# Shaping a Minibinder Against an IPExxxVDY Family Protein

A tyrosine on one of the target's helices sits at the center of this site, with binder side chains gathered around its ring. The target is an IPExxxVDY family protein, or possibly one domain of it, and the binder is a helical miniprotein of 94 residues. Every structure and binding outcome here is a computer prediction, not a measurement.

Target sequence: MNKKVLKFEIDLDFVLLAITSSLKDYRLCYMVNRDLNFNFVKSEDLFLHPLHGEAPSYFSFYKYCWESSETEFYLISNKGSEGYLIPEMNKTDYLLMIKNYIDVNDLEDIVLRLNRIPEIVAAVKVDPKKIKSRENLLF

Starting binder sequence: DPEEILSLLDEEALRRMEEFAREVLEEYRREKAEEEGEPEEEIDVEKITPHIQVQFLQKNKPEVMEAVEDDEELDRVLEELRELVRREAERQEQ

Here is the predicted structure of the unmutated complex.
């Protein structure tokens, strides 16, 4: 097999949670902050560059950081103005991305607490290496 | 009911919300000005305002957020809240 010369694999060293919820982003953000004792704050929307005359897509984007461990949290809408951030995950409404170190017990607690929020149907860990559109998560 | 929910806010809360929104927007503008190499469009205040309102309510008046039953009611509450804040700011200038 004459395969592609080494495809430089972009570092996807982050944890990704897929969240199913019909809430609007600012209400979901409120409930996550309340129930997890987080302080997500709205940031400028993520922008996907259009290809060949397609309209641009914008996705809601929230940030929070644990200062002691420099663990970065991002709450991101998967459904945007013109489509999906990750189209192969079209049943996922939101993504929670965790960058830098996170202890396994803290991660399990986050997943447990998210699933306790009544308006969240499900929050599950996803392997980012299995996502075809994972380049859209490089920010 | 938006009117009943908004009755939880007094004039002081409306003034503090307006001040908070101004501070947040100024910080956003400052941060965008410091990001070099990115052509920037001006911040769309109308799109960001609901998020700022919810941020303020979360910190200062969570009972308002807890009284809301669904997203449609929240949208109406936030729309009416913007009007109340605007009118309070005008009253104080007199």
């Amino acid at each position: 097999m004459n395969k592609k010369v080494l495809k430089f694999e972009i570092d996807l060293d982050f944890v990704l949670l897929a969240i199913t919820s019909s809430l609007k982003d600012y209400r979901l953000c409120y409930m996550v902050n309340r129930d997890l004792n987080f302080n997500f704050v709205k940031s400028e929307d993520l922008f996907l560059h259009p290809l060949h005359g397609e309209a641009p897509s914008y996705f809601s984007f929230y940030k929070y950081c644990w200062e002691s461990s420099e663990t970065e949290f991002y709450l991101i809408s998967n459904k945007g103005s013109e489509g999906y951030l990750i189209p192969e995950m079209n049943k996922t409404d939101y993504l929670l991305m965790i960058k830098n170190y996170i202890d396994v017990n803290d991660l399990e607690d986050i997943v447990l607490r998210l699933n306790r929020i009544p308006e969240i149907v499900a929050a599950v860990k996803v392997d980012p290496k299995k996502i075809k559109s994972r380049e859209n998560l490089l920010f | 009911d938006p009117e009943e929910i908004l009755s939880l806010l007094d004039e002081e809360a409306l003034r503090r919300m307006e001040e908070f929104a101004r501070e947040v927007l100024e910080e956003y503008r400052r941060e965008k000005a410091e990001e070099e190499g990115e052509p920037e469009e001006e911040i769309d205040v109308e799109k960001i305002t609901p998020h700022i309102q919810v941020q303020f309510l979360q910190k200062n008046k969570p009972e308002v957020m807890e009284a809301v039953e669904d997203d449609e009611e929240l949208d109406r509450v936030l729309e009416e809240l913007r009007e109340l804040v605007r009118r309070e700011a005008e009253r104080q200038e007199q």

That tyrosine is the target's Tyr26, which the binder's third and fifth helices enclose. The fourth helix meets target Tyr30, and the second reaches a target loop bearing Lys42 and Glu44. Each design is compared with its parent, the best design up to that point.

## 1. Tyr28 to Phe, Lys32 to Arg, Lys59 to Gln

In silico, these three mutations together should raise affinity for the target. On the binder's second helix, Tyr28 hydrogen-bonds to the backbone of target Lys42, whereas Phe, lacking the hydroxyl, packs against Lys42 and Ser43. Arg32 preserves the salt bridge to target Glu44, and position 59 only grazes target Asn39 either way. Binder Ile48 also gains contact with Lys42. No single mutation can take the credit, and all three pass into the new parent.

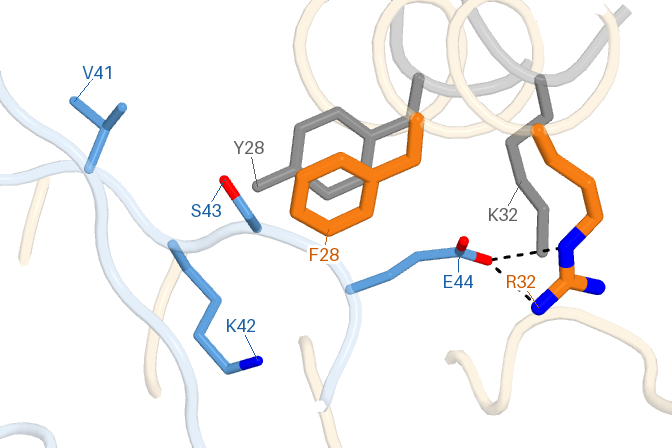
Tyr28 to Phe and Lys32 to Arg beside target Val41, Lys42, Ser43 and Glu44, with old side chains gray, new ones orange and target residues blue. These views use one predicted model apiece and draw its polar contacts as dashes; the discussion ignores those that don't recur across predictions.

## 2. Ile52 to Leu

The predicted binding outcome for Ile52 to Leu, relative to the parent, is a gain. Ile52, on the third helix, has no lasting contact with the target, but Leu packs against target Lys42. Branching one carbon farther from the backbone probably lets it reach the lysine's greasy stem. Elsewhere, binder Phe28 touches target Glu44 and binder Gln58 hydrogen-bonds to the backbone of target Tyr30, although binder Glu31 comes near the like charge of Glu44. Leu52 is kept.

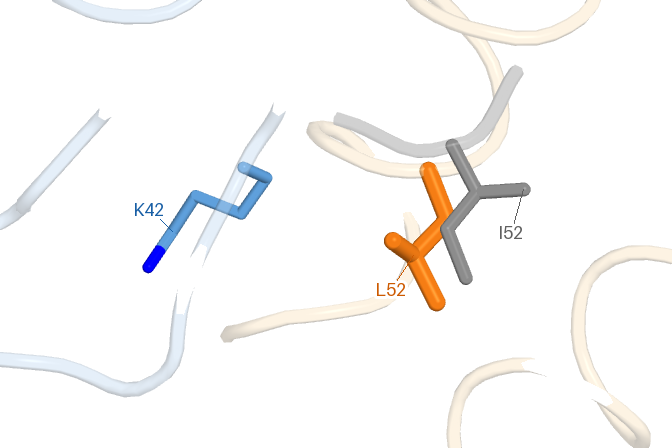
Ile52 to Leu beside target Lys42.

## 3. Ile48 to Gln

The Ile48 to Gln mutant is expected to bind the target more avidly than the parent. Ile48, also on the third helix, simply rests against target Lys42, while Gln hydrogen-bonds to both Lys42 and target Asp45. An amide can donate and accept hydrogen bonds, which plausibly suits this charged spot. Binder Phe28 packs against Lys42 in this model, and binder Asp71 stops packing against target Lys24. Gln48 joins the parent.

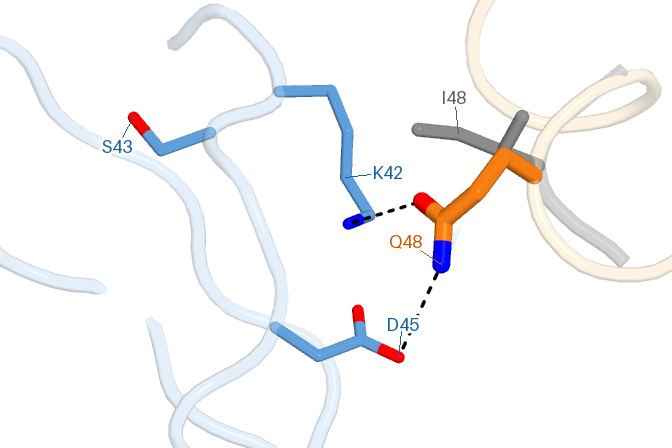
Ile48 to Gln beside target Lys42, Ser43 and Asp45.

## 4. Arg32 to His, Gln55 to Arg, Asp71 to Phe

All told, this triple variant is predicted to bind far more weakly. In the parent, Arg32 pairs with target Glu44, Asp71 pairs with target Arg27, and Gln55 lies against target Val41 while hydrogen-bonding to the backbone of Lys42. The variant cannot be placed reliably on the target. Removing both charge pairs may be costly, but this design cannot apportion blame. The parent stands.

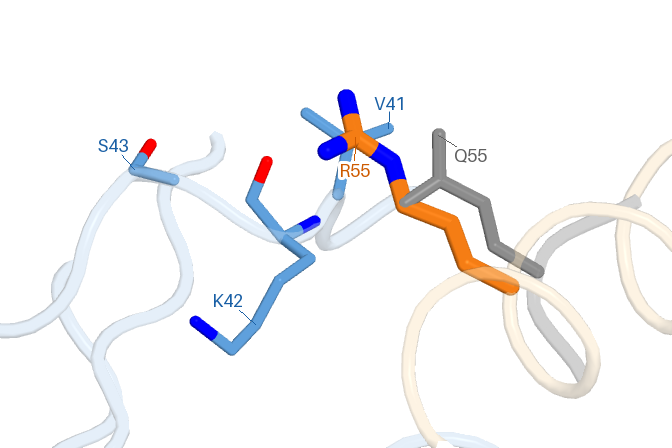
Gln55 to Arg near target Val41, Lys42 and Ser43, with the variant overlaid on the earlier design's pose.

## 5. Val45 to Leu

For Val45 to Leu, the predicted call is sharply reduced binding. Neither side chain at this third-helix position keeps contact with the target. Yet binder Phe28 loses its packing against target Lys42, and binder His51 loses its hydrogen bond to target Tyr62. The larger residue may disturb the binder's own packing, though no direct contact explains the result. Val45 stays.

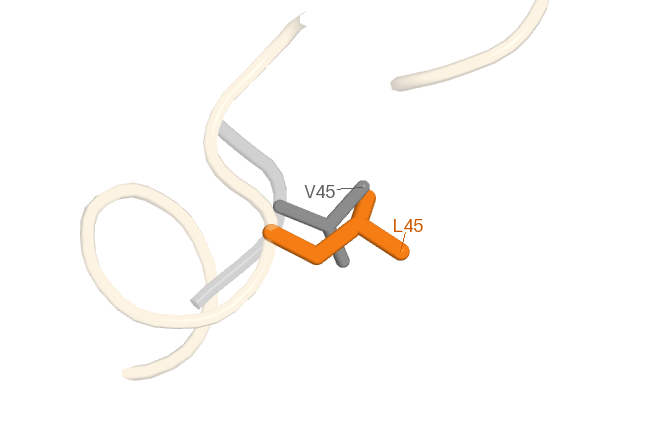
Val45 to Leu, with no target residue near enough to draw.

## 6. Met65 to Trp

Met65 to Trp greatly destabilizes the modelled complex. Met65, on the fourth helix, lies against the ring of target Tyr30, and the Trp variant yields no dependable binding pose. A rigid double ring is probably too bulky for a space that a flexible chain fills. Met65 is retained.

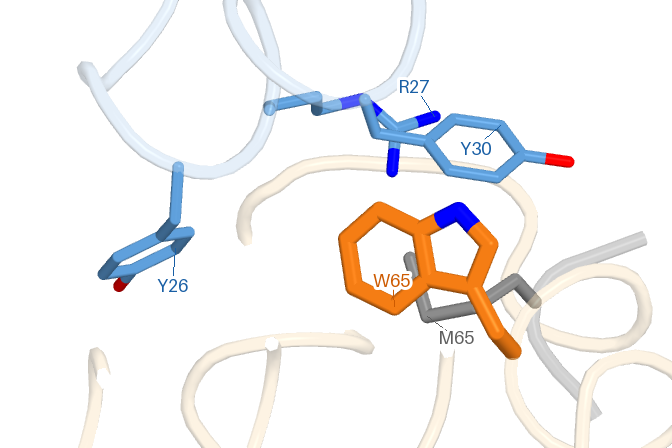
Met65 to Trp beside target Tyr26, Arg27 and Tyr30.

## 7. Phe28 to Arg

In silico, Phe28 to Arg should lower affinity severely. Phe28 covers target Lys42, Ser43 and Glu44, whereas with Arg the binder's position becomes uncertain. Although Arg might pair with Glu44, it gives up the aromatic ring and brings positive charge near Lys42, and either change could hurt. The parent keeps Phe28.

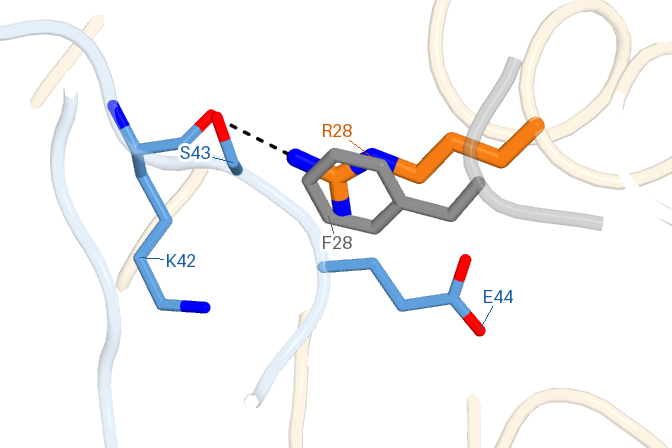
Phe28 to Arg beside target Lys42, Ser43 and Glu44.

## 8. Met65 to Leu

The predicted outcome for Met65 to Leu, set against the parent, is a wash. Leu packs against target Tyr30 as Met does. Taken with the Trp result, this suggests that the position accepts a medium-sized hydrophobic side chain but not a very large one. With no clear gain, Met65 remains.

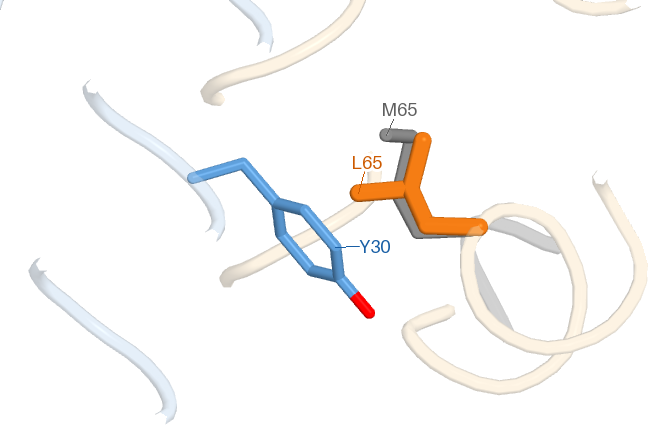
Met65 to Leu beside target Tyr30.

## 9. Gln58 to Leu

The Gln58 to Leu mutant is expected to bind far less avidly than the parent. From the third helix, binder Gln58 nestles against target Tyr30 and Asn33, hydrogen-bonding to the backbone of the first and to the second as well. The Leu variant has no trustworthy pose. Its side chain cannot form either bond, which likely accounts for the loss. Gln58 is preserved.

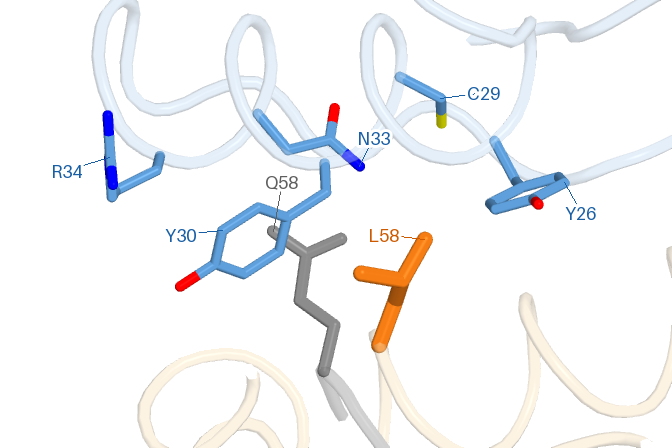
Gln58 to Leu beside target Tyr26, Cys29, Tyr30, Asn33 and Arg34.

## 10. Leu52 to Met

Overall, the Leu52 to Met variant is predicted to bind more weakly. Leu rests against target Lys42, but Met, like the original Ile, makes no persistent contact. A new hydrogen bond from binder Glu31 to the backbone of target Glu44 does not compensate. All three side chains are hydrophobic, so shape seems to decide the matter. Leu52 stays.

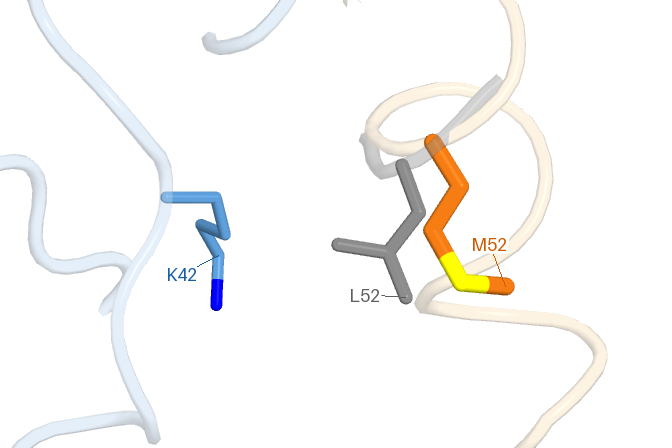
Leu52 to Met beside target Lys42.

## 11. Glu41 to Leu

With Glu41 to Leu, the prediction is reduced binding. Glu41, in a binder loop, hydrogen-bonds to target Tyr58, while Leu only brushes Tyr58 and target Pro56. Such slight nonpolar contact apparently cannot replace the bond. The parent is unchanged.

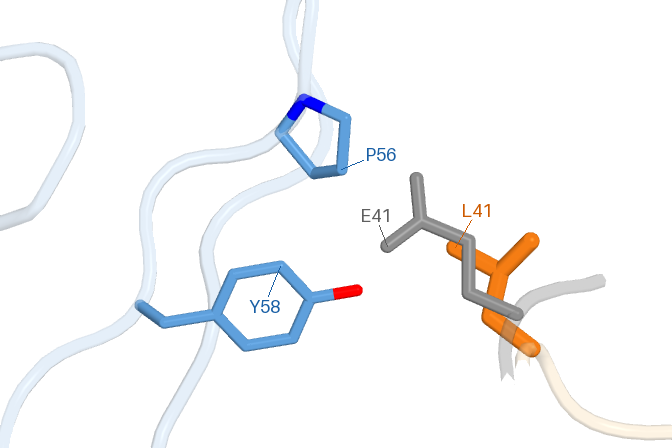
Glu41 to Leu beside target Pro56 and Tyr58.

## 12. Arg32 to Tyr

Arg32 to Tyr destabilizes the predicted complex. Both side chains pack against target Glu44, but only Arg forms a salt bridge with it. Because the packing survives, the missing positive charge is the likely cause. Arg32 is retained.

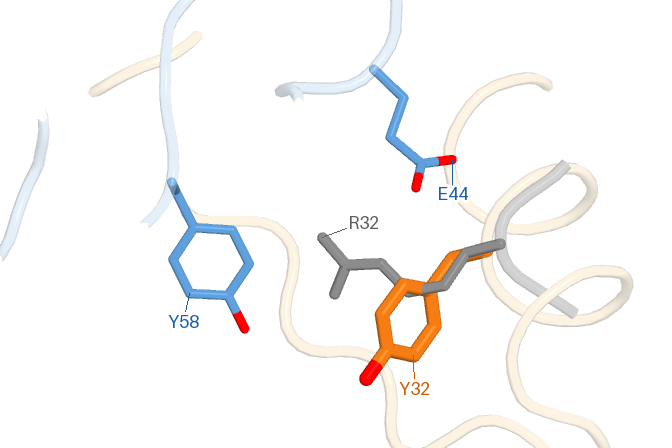
Arg32 to Tyr beside target Glu44 and Tyr58.

## 13. Phe28 to Ile, Glu41 to Asp, Glu66 to Leu

In silico, this combination should lower affinity drastically. In the parent, Phe28 lies across target Lys42 to Glu44, Glu41 bonds to target Tyr58, and Glu66 on the fourth helix just skims target Tyr30. No reliable arrangement emerges for the variant. Ile lacks the ring and Asp has a shorter reach, but the individual effects cannot be separated. None of the three is adopted.

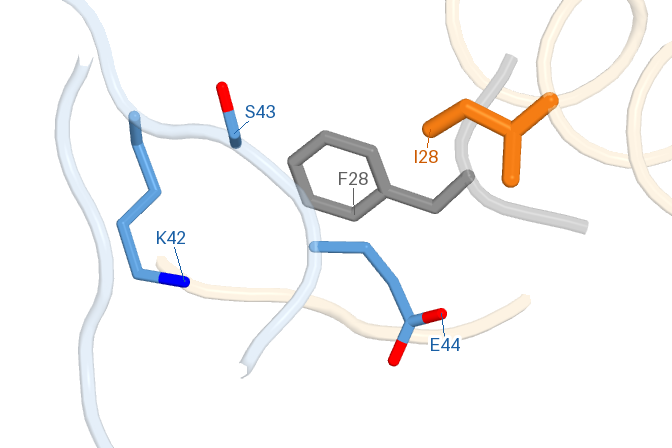
Phe28 to Ile near target Lys42, Ser43 and Glu44, with the variant superimposed on the earlier design's pose.

## 14. Asp71 to His

The computed outcome for Asp71 to His, compared with the parent, is a heavy loss. Asp71, on the fifth helix, forms a salt bridge with target Arg27, and the His variant cannot be positioned with confidence. His offers no negative charge to a patch that also holds target Lys24. The same reasoning could apply to Phe71 in design 4. Asp71 stays.

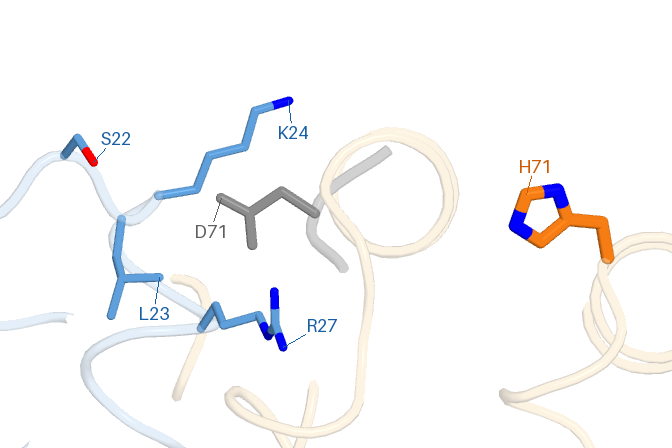
Asp71 to His near target Ser22, Leu23, Lys24 and Arg27, with the variant laid over the earlier design's pose.

## 15. Asp70 to Ile

The Asp70 to Ile mutant is predicted to bind much less avidly than the parent. Asp70, in the loop before the fifth helix, hardly touches target Arg27, yet the Ile variant finds no convincing pose. So faint a contact does not explain the loss. Asp often caps the start of a helix, and may support the binder's fold here. It is kept.

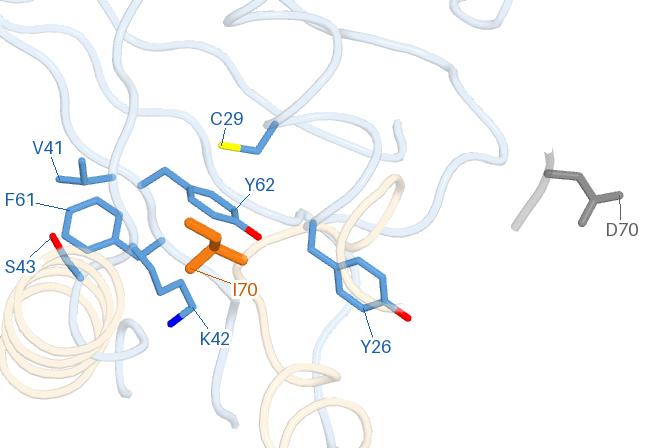
Asp70 to Ile, with the variant overlaid on the earlier design's pose and target residues including Tyr26, Lys42 and Tyr62 drawn.

## 16. Glu36 to Leu

All told, the Glu36 to Leu variant is expected to bind more strongly. Glu36, on the second helix, scarcely reaches target Phe47, whereas Leu packs against its ring. Binder Arg32 also gains contact with target Tyr58. A nonpolar side chain is presumably a better neighbor for phenylalanine than a carboxylate is. This design becomes the parent.

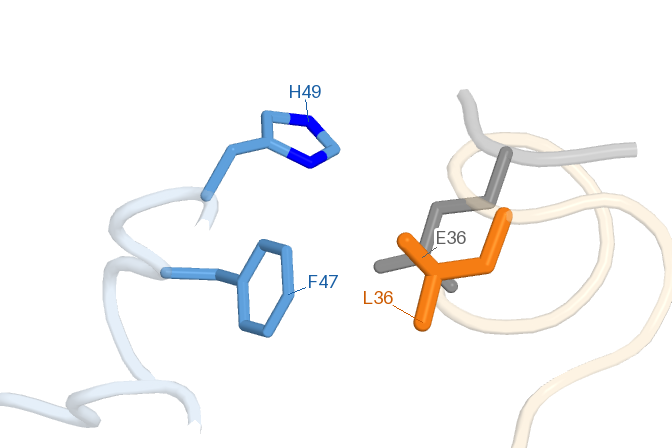
Glu36 to Leu beside target Phe47 and His49.

## 17. Gln55 to Arg

For Gln55 to Arg alone, the predicted call is greatly reduced binding. Like Gln, Arg packs against target Val41 and hydrogen-bonds to the backbone of Lys42. Binder Glu35 even gains contact with target Phe47, and binder Gln58 bonds to target Asn39 and the backbone of Phe40. However, binder Phe28 and Leu52 come away from Lys42, and binder Val54 from target Tyr26. The longer, charged side chain may shift the binder off these central contacts, and may have contributed in design 4. Gln55 remains.

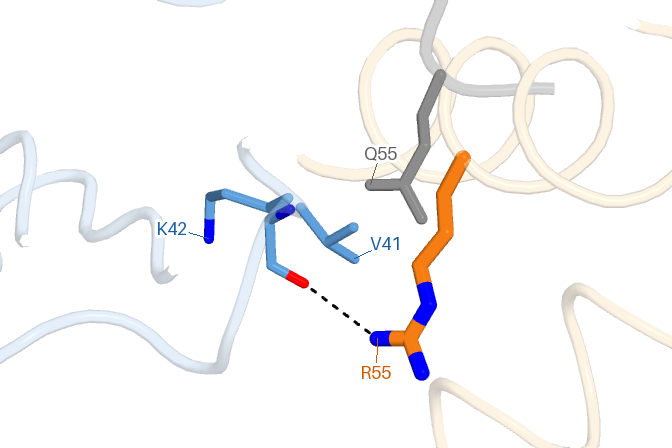
Gln55 to Arg beside target Val41 and Lys42.

## What the target wants

The best design overall is design 16, which carries Phe28, Arg32, Leu36, Gln48, Leu52 and Gln59. It is predicted to bind far better than the starting binder, with a confidently modelled interface.

Final binder sequence: DPEEILSLLDEEALRRMEEFAREVLEEFRRERAEELGEPEEEIDVEKQTPHLQVQFLQQNKPEVMEAVEDDEELDRVLEELRELVRREAERQEQ

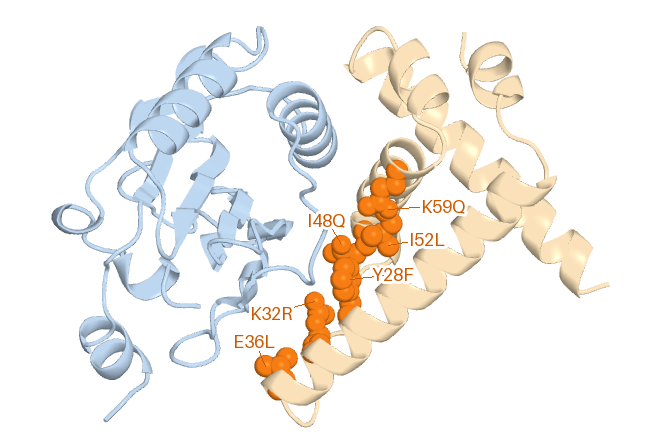
The final complex, with the target pale blue, the binder pale orange and side chains that differ from the start as orange spheres.

In the model, target Tyr26 anchors the interface, surrounded by binder Pro50, His51, Val54, Leu74 and Leu78 and hydrogen-bonded to binder Asp75, none of which is varied here. At target Lys42, the predictions favor an aromatic ring at binder position 28 and Leu at 52. They also favor Leu at 36 against target Phe47, and Met or Leu at 65 against target Tyr30.

Among the binder's polar residues, they favor a positive charge at 32 for target Glu44, Asp71 for target Arg27, and Glu41 for target Tyr58. Gln is preferred at 48, 55 and 58, where it hydrogen-bonds to target side chains or backbone.

The predictions argue against Arg at binder positions 28 and 55, great bulk at 65, and trading an established hydrogen bond or salt bridge at 32, 41, 58 or 71 for a side chain that cannot make it. They also favor leaving binder Val45 and Asp70 alone, even though these have little or no contact with the target.